Student: What surface does this antibody Fv cover on its target, a YgiT-type zinc finger protein?

Target: MKIEIEWLHDSYDNCETCGTSYAEGARVYVDGALAVDMSPVAHCLGGAHYSDSDVYSAILKHLGHEVLIRPEPASTQS

Starting Fv: VH: EVKLEESGGGLVQPGGSMKLSCAASGFSITPQKIDWVRQSPEKGLEWVAEIRNKVLEYATNYAESVKGRFTISRDDSRSVVYLQMNNLKPEDTGIYYCTGDNFGYWGQGTTLTVSS VL: DIVLTQSPASLAVSLGQRATISCRASESLKDSRADRLNWFQQKAGQPPKFLIYAASNLHSGVPARFSGSGSGTDFSLIIHPVEEDDTAVYFCQQNRYLPYTFGGGTKLEIK

Here is the predicted structure of the unmutated complex.
């Protein structure tokens, strides 16, 4: 099995209000076939953003795994 | 003209409920993650909740302090995000902002006061 | 939760001089692509305004006299030269780990 991650960036610089907007994401191919499409979209005042964690979780789900995030233990003491 | 506009804040007694709205105009929230962030003099800026886009199956996440009491939801066809707040406590008092573009753009805020 | 510690709590800087605001994270904010530390400016009665993303990248429309530096756990916002309009509270924010967290803020006054 070959997994290929194409890390992507997008920008949109025609927004009068915000100037330039930026977005990050990825496309993932498994054995050459598109498996995950988290292509970023930058828009005036908002678009589609995807973190590394979003991408990795989607790959695992594509492979048939259930992905759950456990709450981080409280780290604060008085 | 593009903007995010929060509404629905006000005065409520402890134990009460309130629903906030965040309406987008001039752009689409459909591709976006939308967050609620609140601000109080005591705790400063505090992230409250997020709701992801359709690609991430509208997944939601909450600050521990509000989990089980608050519910974030979205209606992409109307470009509105909601925050249903139940069992309100005095420590929930603050200015509530909705924010998009991965924290790049913020509404003006709506004030919630939880007081006897 | 990631604790962001800002210093100083307040700062008075003469017009035209340099202001340096520090933010230290309790864990590394570096992922596979960037340090996930943002900077915001908030003036009285206004929402936070986005200044810098990924530690050092200026948001569009932000004057070049603002800059960000640092990596991992130690970050700085630098304003040089300081102008009258820079009177505000400045916050760092991390968006690498849930729950996303903010620093306590640094009040900048121009003298």
């Amino acid at each position: 099995m070959k997994i290929e991650i194409e890390w992507l960036h997008d920008s949109y610089d025609n927004c009068e209000t915000c100037g330039t907007s930026y977005a990050e994401g990825a496309r993932v191919y498994v054995d050459g076939a598109l498996a995950v499409d988290m292509s970023p979209v930058a828009h005036c005042l908002g678009g589609a953003h995807y973190s590394d964690s979003d991408v990795y979780s989607a790959i695992l789900k594509h492979l048939g795994h259930e992905v759950l995030i456990r709450p981080e233990p409280a780290s604060t003491q008085s | 003209e593009v903007k995010l506009e929060e509404s629905g804040g006000g005065l409520v007694q402890p134990g009460g409920s309130m629903k906030l709205s965040c309406a987008a105009s001039g752009f689409s929230i459909t591709p976006q993650k939308i967050d609620w962030v609140r601000q109080s003099p005591e705790k400063g800026l505090e992230w409250v909740a997020e709701i992801r886009n359709k690609v991430l199956e509208y997944a939601t996440n909450y600050a521990e302090s509000v989990k089980g009491r608050f519910t974030i939801s979205r209606d992409d066809s109307r470009s509105v995000v909601y925050l249903q707040m139940n069992n309100l406590k005095p420590e929930d008092t603050g200015i509530y902002y909705c924010t998009g573009d991965n924290f790049g753009y913020w509404g003006q805020g709506t004030t919630l006061t939880v007081s006897s | 939760d990631i604790v962001l510690t800002q210093s100083p709590a307040s700062l008075a800087v003469s017009l035209g001089q340099r202001a340096t605001i520090s933010c230290r994270a309790s864990e590394s904010l570096k992922d596979s692509r960037a340090d996930r530390l943002n900077w915001f400016q908030q003036k009285a009665g206004q929402p936070p305004k986005f200044l810098i993303y990924a530690a050092s990248n200026l948001h569009s429309g932000v004057p070049a006299r603002f800059s960000g530096s640092g990596s991992g756990t130690d970050f700085s916002l630098i304003i040089h030269p300081v102008e009258e309009d820079d009177t505000a509270v400045y916050f760092c924010q991390q968006n690498r780990y849930l729950p996303y967290t903010f620093g306590g803020g640094t009040k900048l006054e121009i003298k």

Tutor: Mostly loops, flanked by strands and an acidic helix. The heavy chain (HC) covers target L45 through Y50 and reaches D54, while the light chain (LC) meets T20, Y22, E24 and D52. Numbering is sequential along each chain. All structures and binding effects here are computed, not measured, and may be mistaken.

Student: What do LC S32K and S60D do in the opening round?

Tutor: They are predicted to impair binding. LC S32 hydrogen-bonds to target D52 through both backbone and side chain, whereas lysine only grazes it, despite the complementary charge. LC D60 keeps serine's bond to the target T20 backbone, so position 32 is the likelier culprit.

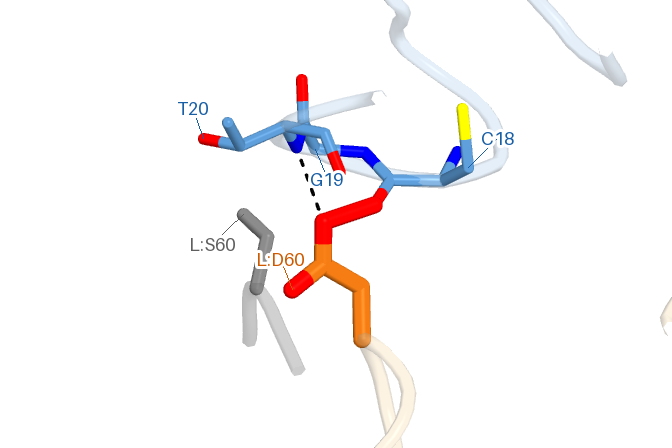
LC S60D near target C18, G19 and T20, with the old side chain gray, the new one orange and target residues blue. Throughout, dashed lines are the polar contacts of just the one model drawn; the discussion ignores those that don't recur across predictions.

Student: And HC R52W with L56T?

Tutor: That pair severely underperforms in silico, and no reliable pose emerges. In CDR-H2, R52 forms a salt bridge with target D54, and L56 rests against M38, Y50 and D54. Removing the charge while shrinking the nearby hydrophobic side chain may undo this patch.

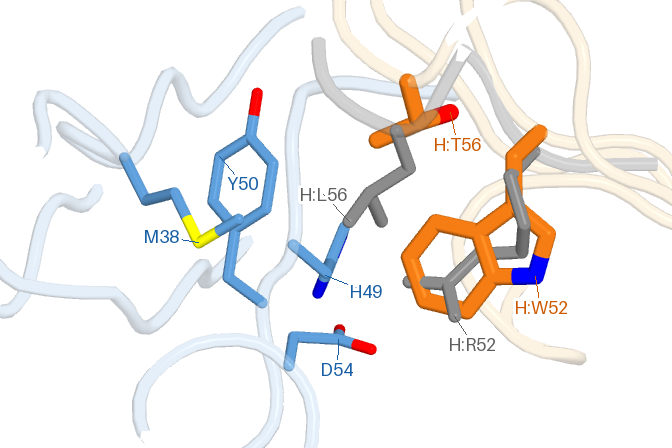
HC R52W and L56T, laid onto the earlier pose, near target M38, H49, Y50 and D54.

Student: How about LC R33K and Y53D?

Tutor: This variant is predicted to bind more weakly. Lysine keeps arginine's contact with target W7 and salt bridge to E24, but no longer reaches D52. In the framework, aspartate gives up the tyrosine's packing against target Y22. Either loss could matter.

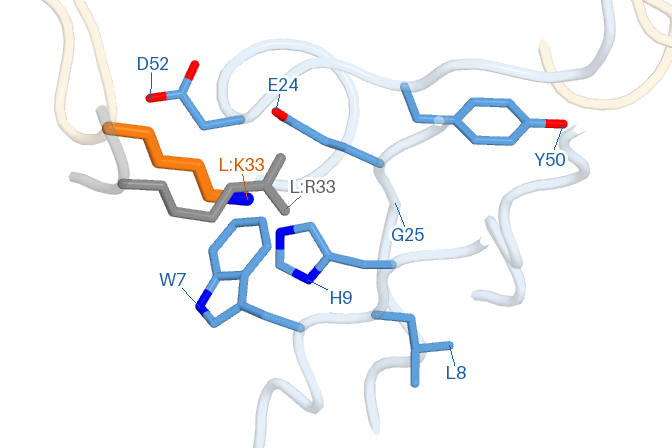
LC R33K near target W7, E24, Y50 and D52.

Student: What about HC V55L with LC S60P?

Tutor: They are predicted to destabilize the complex. Leucine touches target M38 and Y50 just as valine does. Proline, which cannot donate a hydrogen bond, loses LC S60's bond to the target T20 backbone and its contact with G19, a plausible cost.

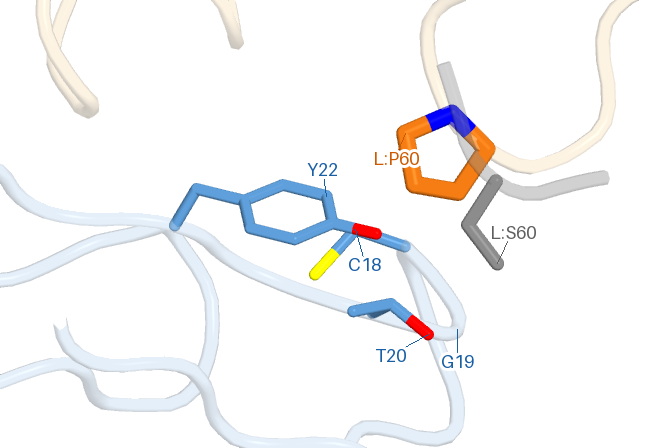
LC S60P near target C18, G19, T20 and Y22.

Student: Next, HC F27D with LC D31Y and S60R?

Tutor: Predicted binding is greatly impaired, leaving no trustworthy pose. HC F27 normally lies against target L45, which is a poor partner for aspartate. LC D31Y removes a negative charge near target D52, while S60R crowds a long side chain into serine's place beside T20. Their effects cannot be separated.

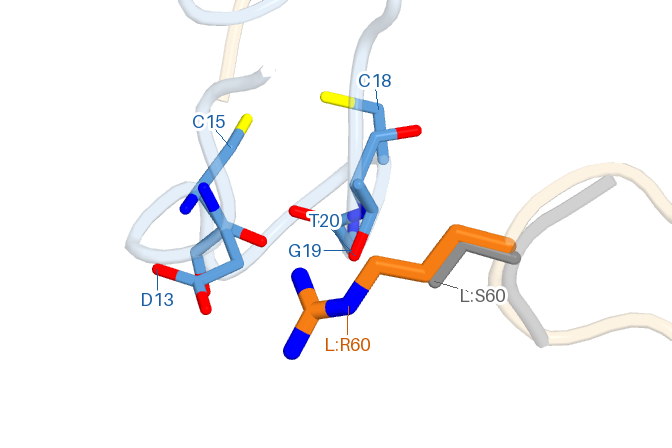
LC S60R, laid onto the earlier pose, near target D13, C15, C18, G19 and T20.

Student: How do HC Y105M and LC R36N fare?

Tutor: They underperform the incumbent in silico. The tyrosine in CDR-H3 packs against target L45, which methionine merely brushes. The shorter, neutral asparagine loses LC R36's salt bridge to target E24, so hydrophobic and charged contacts suffer together.

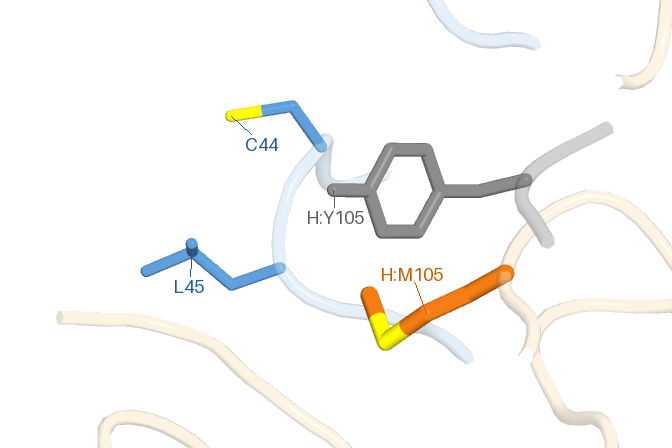
HC Y105M near target C44 and L45.

Student: And HC R52T with Y105S?

Tutor: Weaker binding is predicted. Threonine cannot replace the salt bridge to target D54, and serine offers L45 little surface. Both replacements for HC Y105 loosen that contact, suggesting the ring is useful, though each has a companion mutation.

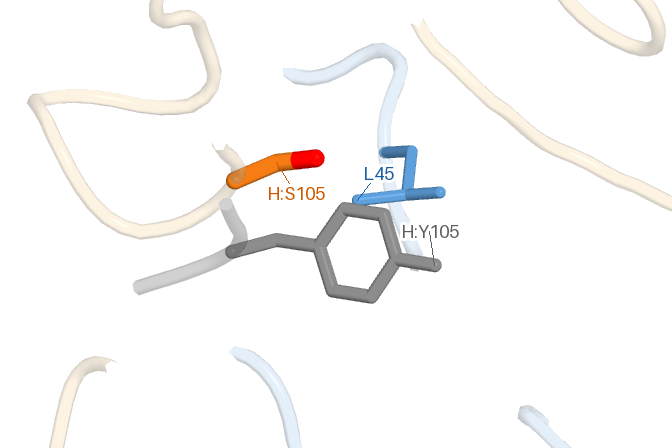
HC Y105S near target L45.

Student: What happens with HC Q32D and D101N?

Tutor: They are predicted to improve binding, and this becomes the incumbent. In CDR-H1, aspartate trades glutamine's hydrogen bond to the target L45 backbone for bonds to H43 and the G47 backbone. In CDR-H3, N101 drops aspartate's bond to target H49 but gains a backbone-to-backbone bond with L45. Together they may fit this glycine-rich loop better, since its backbone is readily accessible.

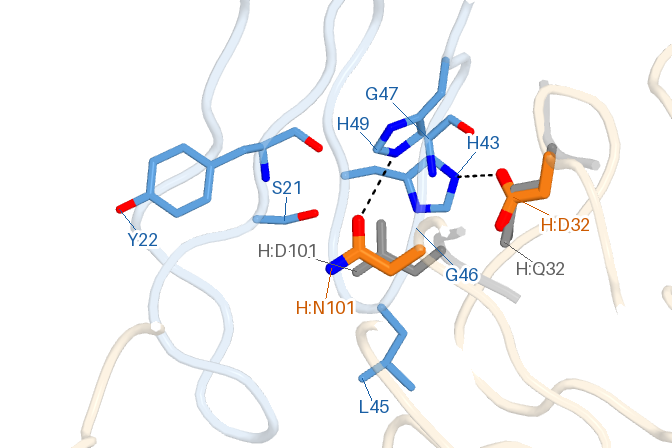
HC Q32D and D101N near target H43, L45, G46, G47 and H49.

Student: From there, HC V55F and G104R?

Tutor: The pair is predicted to stabilize the complex and is carried forward. Phenylalanine keeps valine's partners, target M38 and Y50. Arginine lies against target Y22, where glycine makes no lasting contact, and HC N101 now bonds to the Y22 backbone. Arginine often packs well on aromatic rings, which may explain the gain.

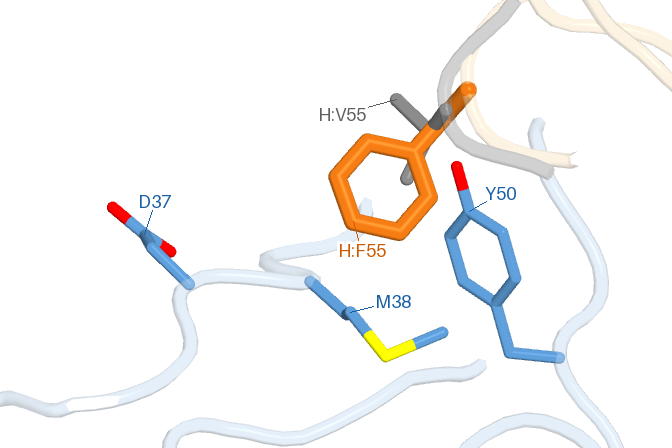
HC V55F near target D37, M38 and Y50.

Student: What of HC R52K and F103I with LC S56T?

Tutor: This variant is predicted to bind more tightly and takes over as incumbent. Lysine preserves the salt bridge to target D54, though not the bond that arginine has by now formed to the H49 backbone. The other two positions make no steady target contact before or after. LC H59 newly engages target C18 and T20, so the benefit may be indirect.

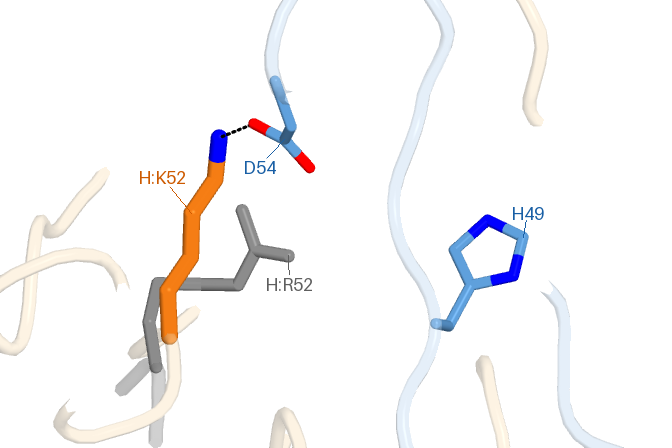
HC R52K near target H49 and D54.

Student: Then HC S28T and LC N95D?

Tutor: Together they underperform in silico. HC 28 skims target H43 as either serine or threonine, and LC 95, in CDR-L3, has no stable contact either way. HC N53 stops packing against target Y50, but other contacts appear, so the cause is unclear.

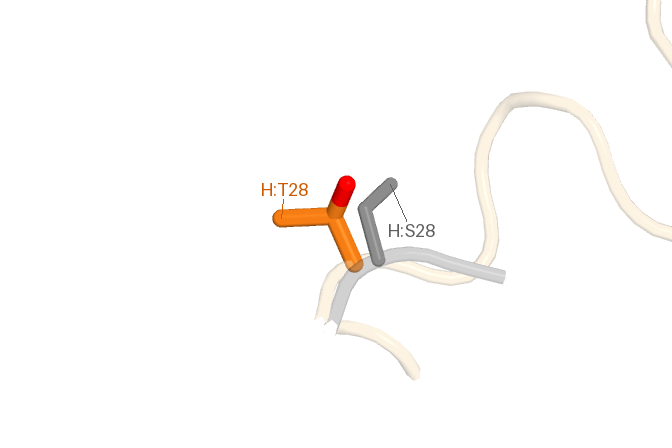
HC S28T, with no target residue close enough to draw.

Student: What if HC S28T is paired with LC K30R?

Tutor: Predicted binding is essentially unchanged, so the incumbent stays. Threonine again only skims target H43, and neither basic residue at LC 30 engages the target. S28T therefore seems tolerable, at least in this pairing.

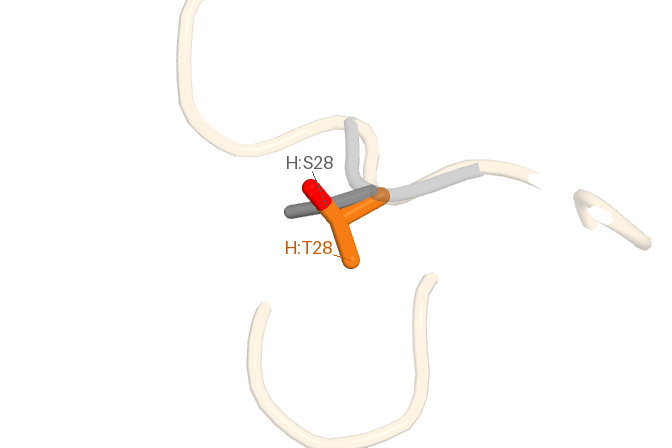
HC S28T, with no target residue within drawing distance.

Student: And LC K30R, N95D and Y97N?

Tutor: They roughly match the incumbent in silico and are not kept. None of the original residues holds the target, and afterward only D95 brushes target H49. So N95D is not consistently harmful either.

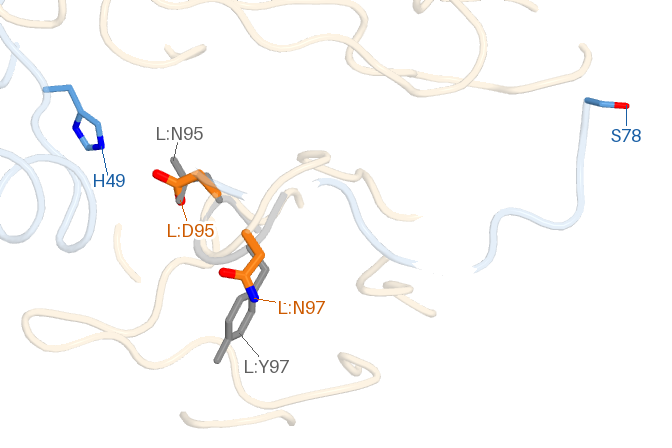
LC N95D and Y97N near target H49 and S78.

Student: How about HC F55L with LC Y97N?

Tutor: No clear change in binding is predicted, and the incumbent remains. Leucine covers target M38 and Y50 as phenylalanine does, while LC 97 stays out of contact. HC 55 apparently needs no aromatic ring, which hints that G104R and S60P matter more in their respective pairings.

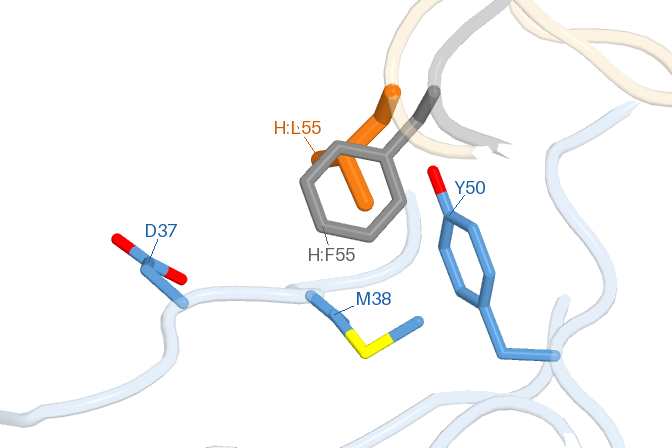
HC F55L near target D37, M38 and Y50.

Student: And HC F55P with LC Y97P and L98Y?

Tutor: The complex is predicted to be about equally stable, so these are not adopted. Proline at HC 55 keeps target Y50 but loses M38, suggesting that contact is dispensable. Neither LC position makes a steady target contact, before or after.

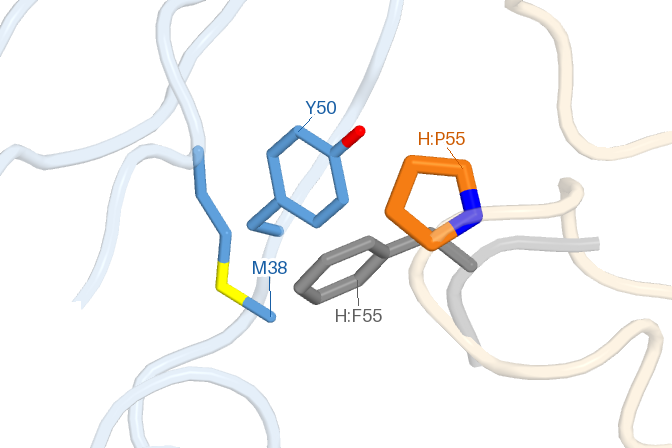
HC F55P near target M38 and Y50.

Student: Which design is best overall?

Tutor: The one carrying HC Q32D, R52K, V55F, D101N, F103I and G104R with LC S56T. It far outperforms the start in silico, with a confidently modelled interface.

Final Fv: VH: EVKLEESGGGLVQPGGSMKLSCAASGFSITPDKIDWVRQSPEKGLEWVAEIKNKFLEYATNYAESVKGRFTISRDDSRSVVYLQMNNLKPEDTGIYYCTGNNIRYWGQGTTLTVSS VL: DIVLTQSPASLAVSLGQRATISCRASESLKDSRADRLNWFQQKAGQPPKFLIYAATNLHSGVPARFSGSGSGTDFSLIIHPVEEDDTAVYFCQQNRYLPYTFGGGTKLEIK

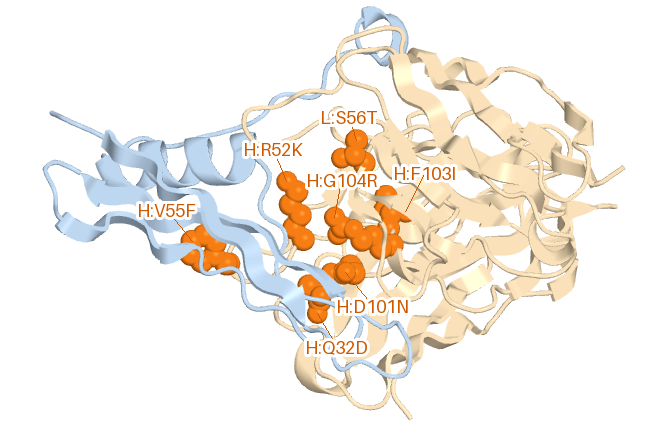
The final complex, with the target pale blue, the binder pale orange and side chains that differ from the start as orange spheres.

Student: So what does this target want from a binder?

Tutor: The predictions favor aromatic cover for target L45 from HC F27 and Y105, with short polar residues, HC D32 and N101, hydrogen-bonding to the surrounding loops. They favor positive charges facing the acids: HC K52 at target D54, LC R33 at E24 and D52, and LC R36 at E24. Target Y22 suits broad side chains such as LC Y53 and HC R104, while Y50 accepts varied nonpolar residues at HC 55, alongside L56. Small serines at LC 32 and 60 supply hydrogen bonds to target D52 and T20.

They disfavor removing those salt bridges, stripping the rings from around L45, or replacing those serines, and they show no gain from the CDR-L3 mutations. Since every round combines mutations, these preferences for individual positions remain inferences.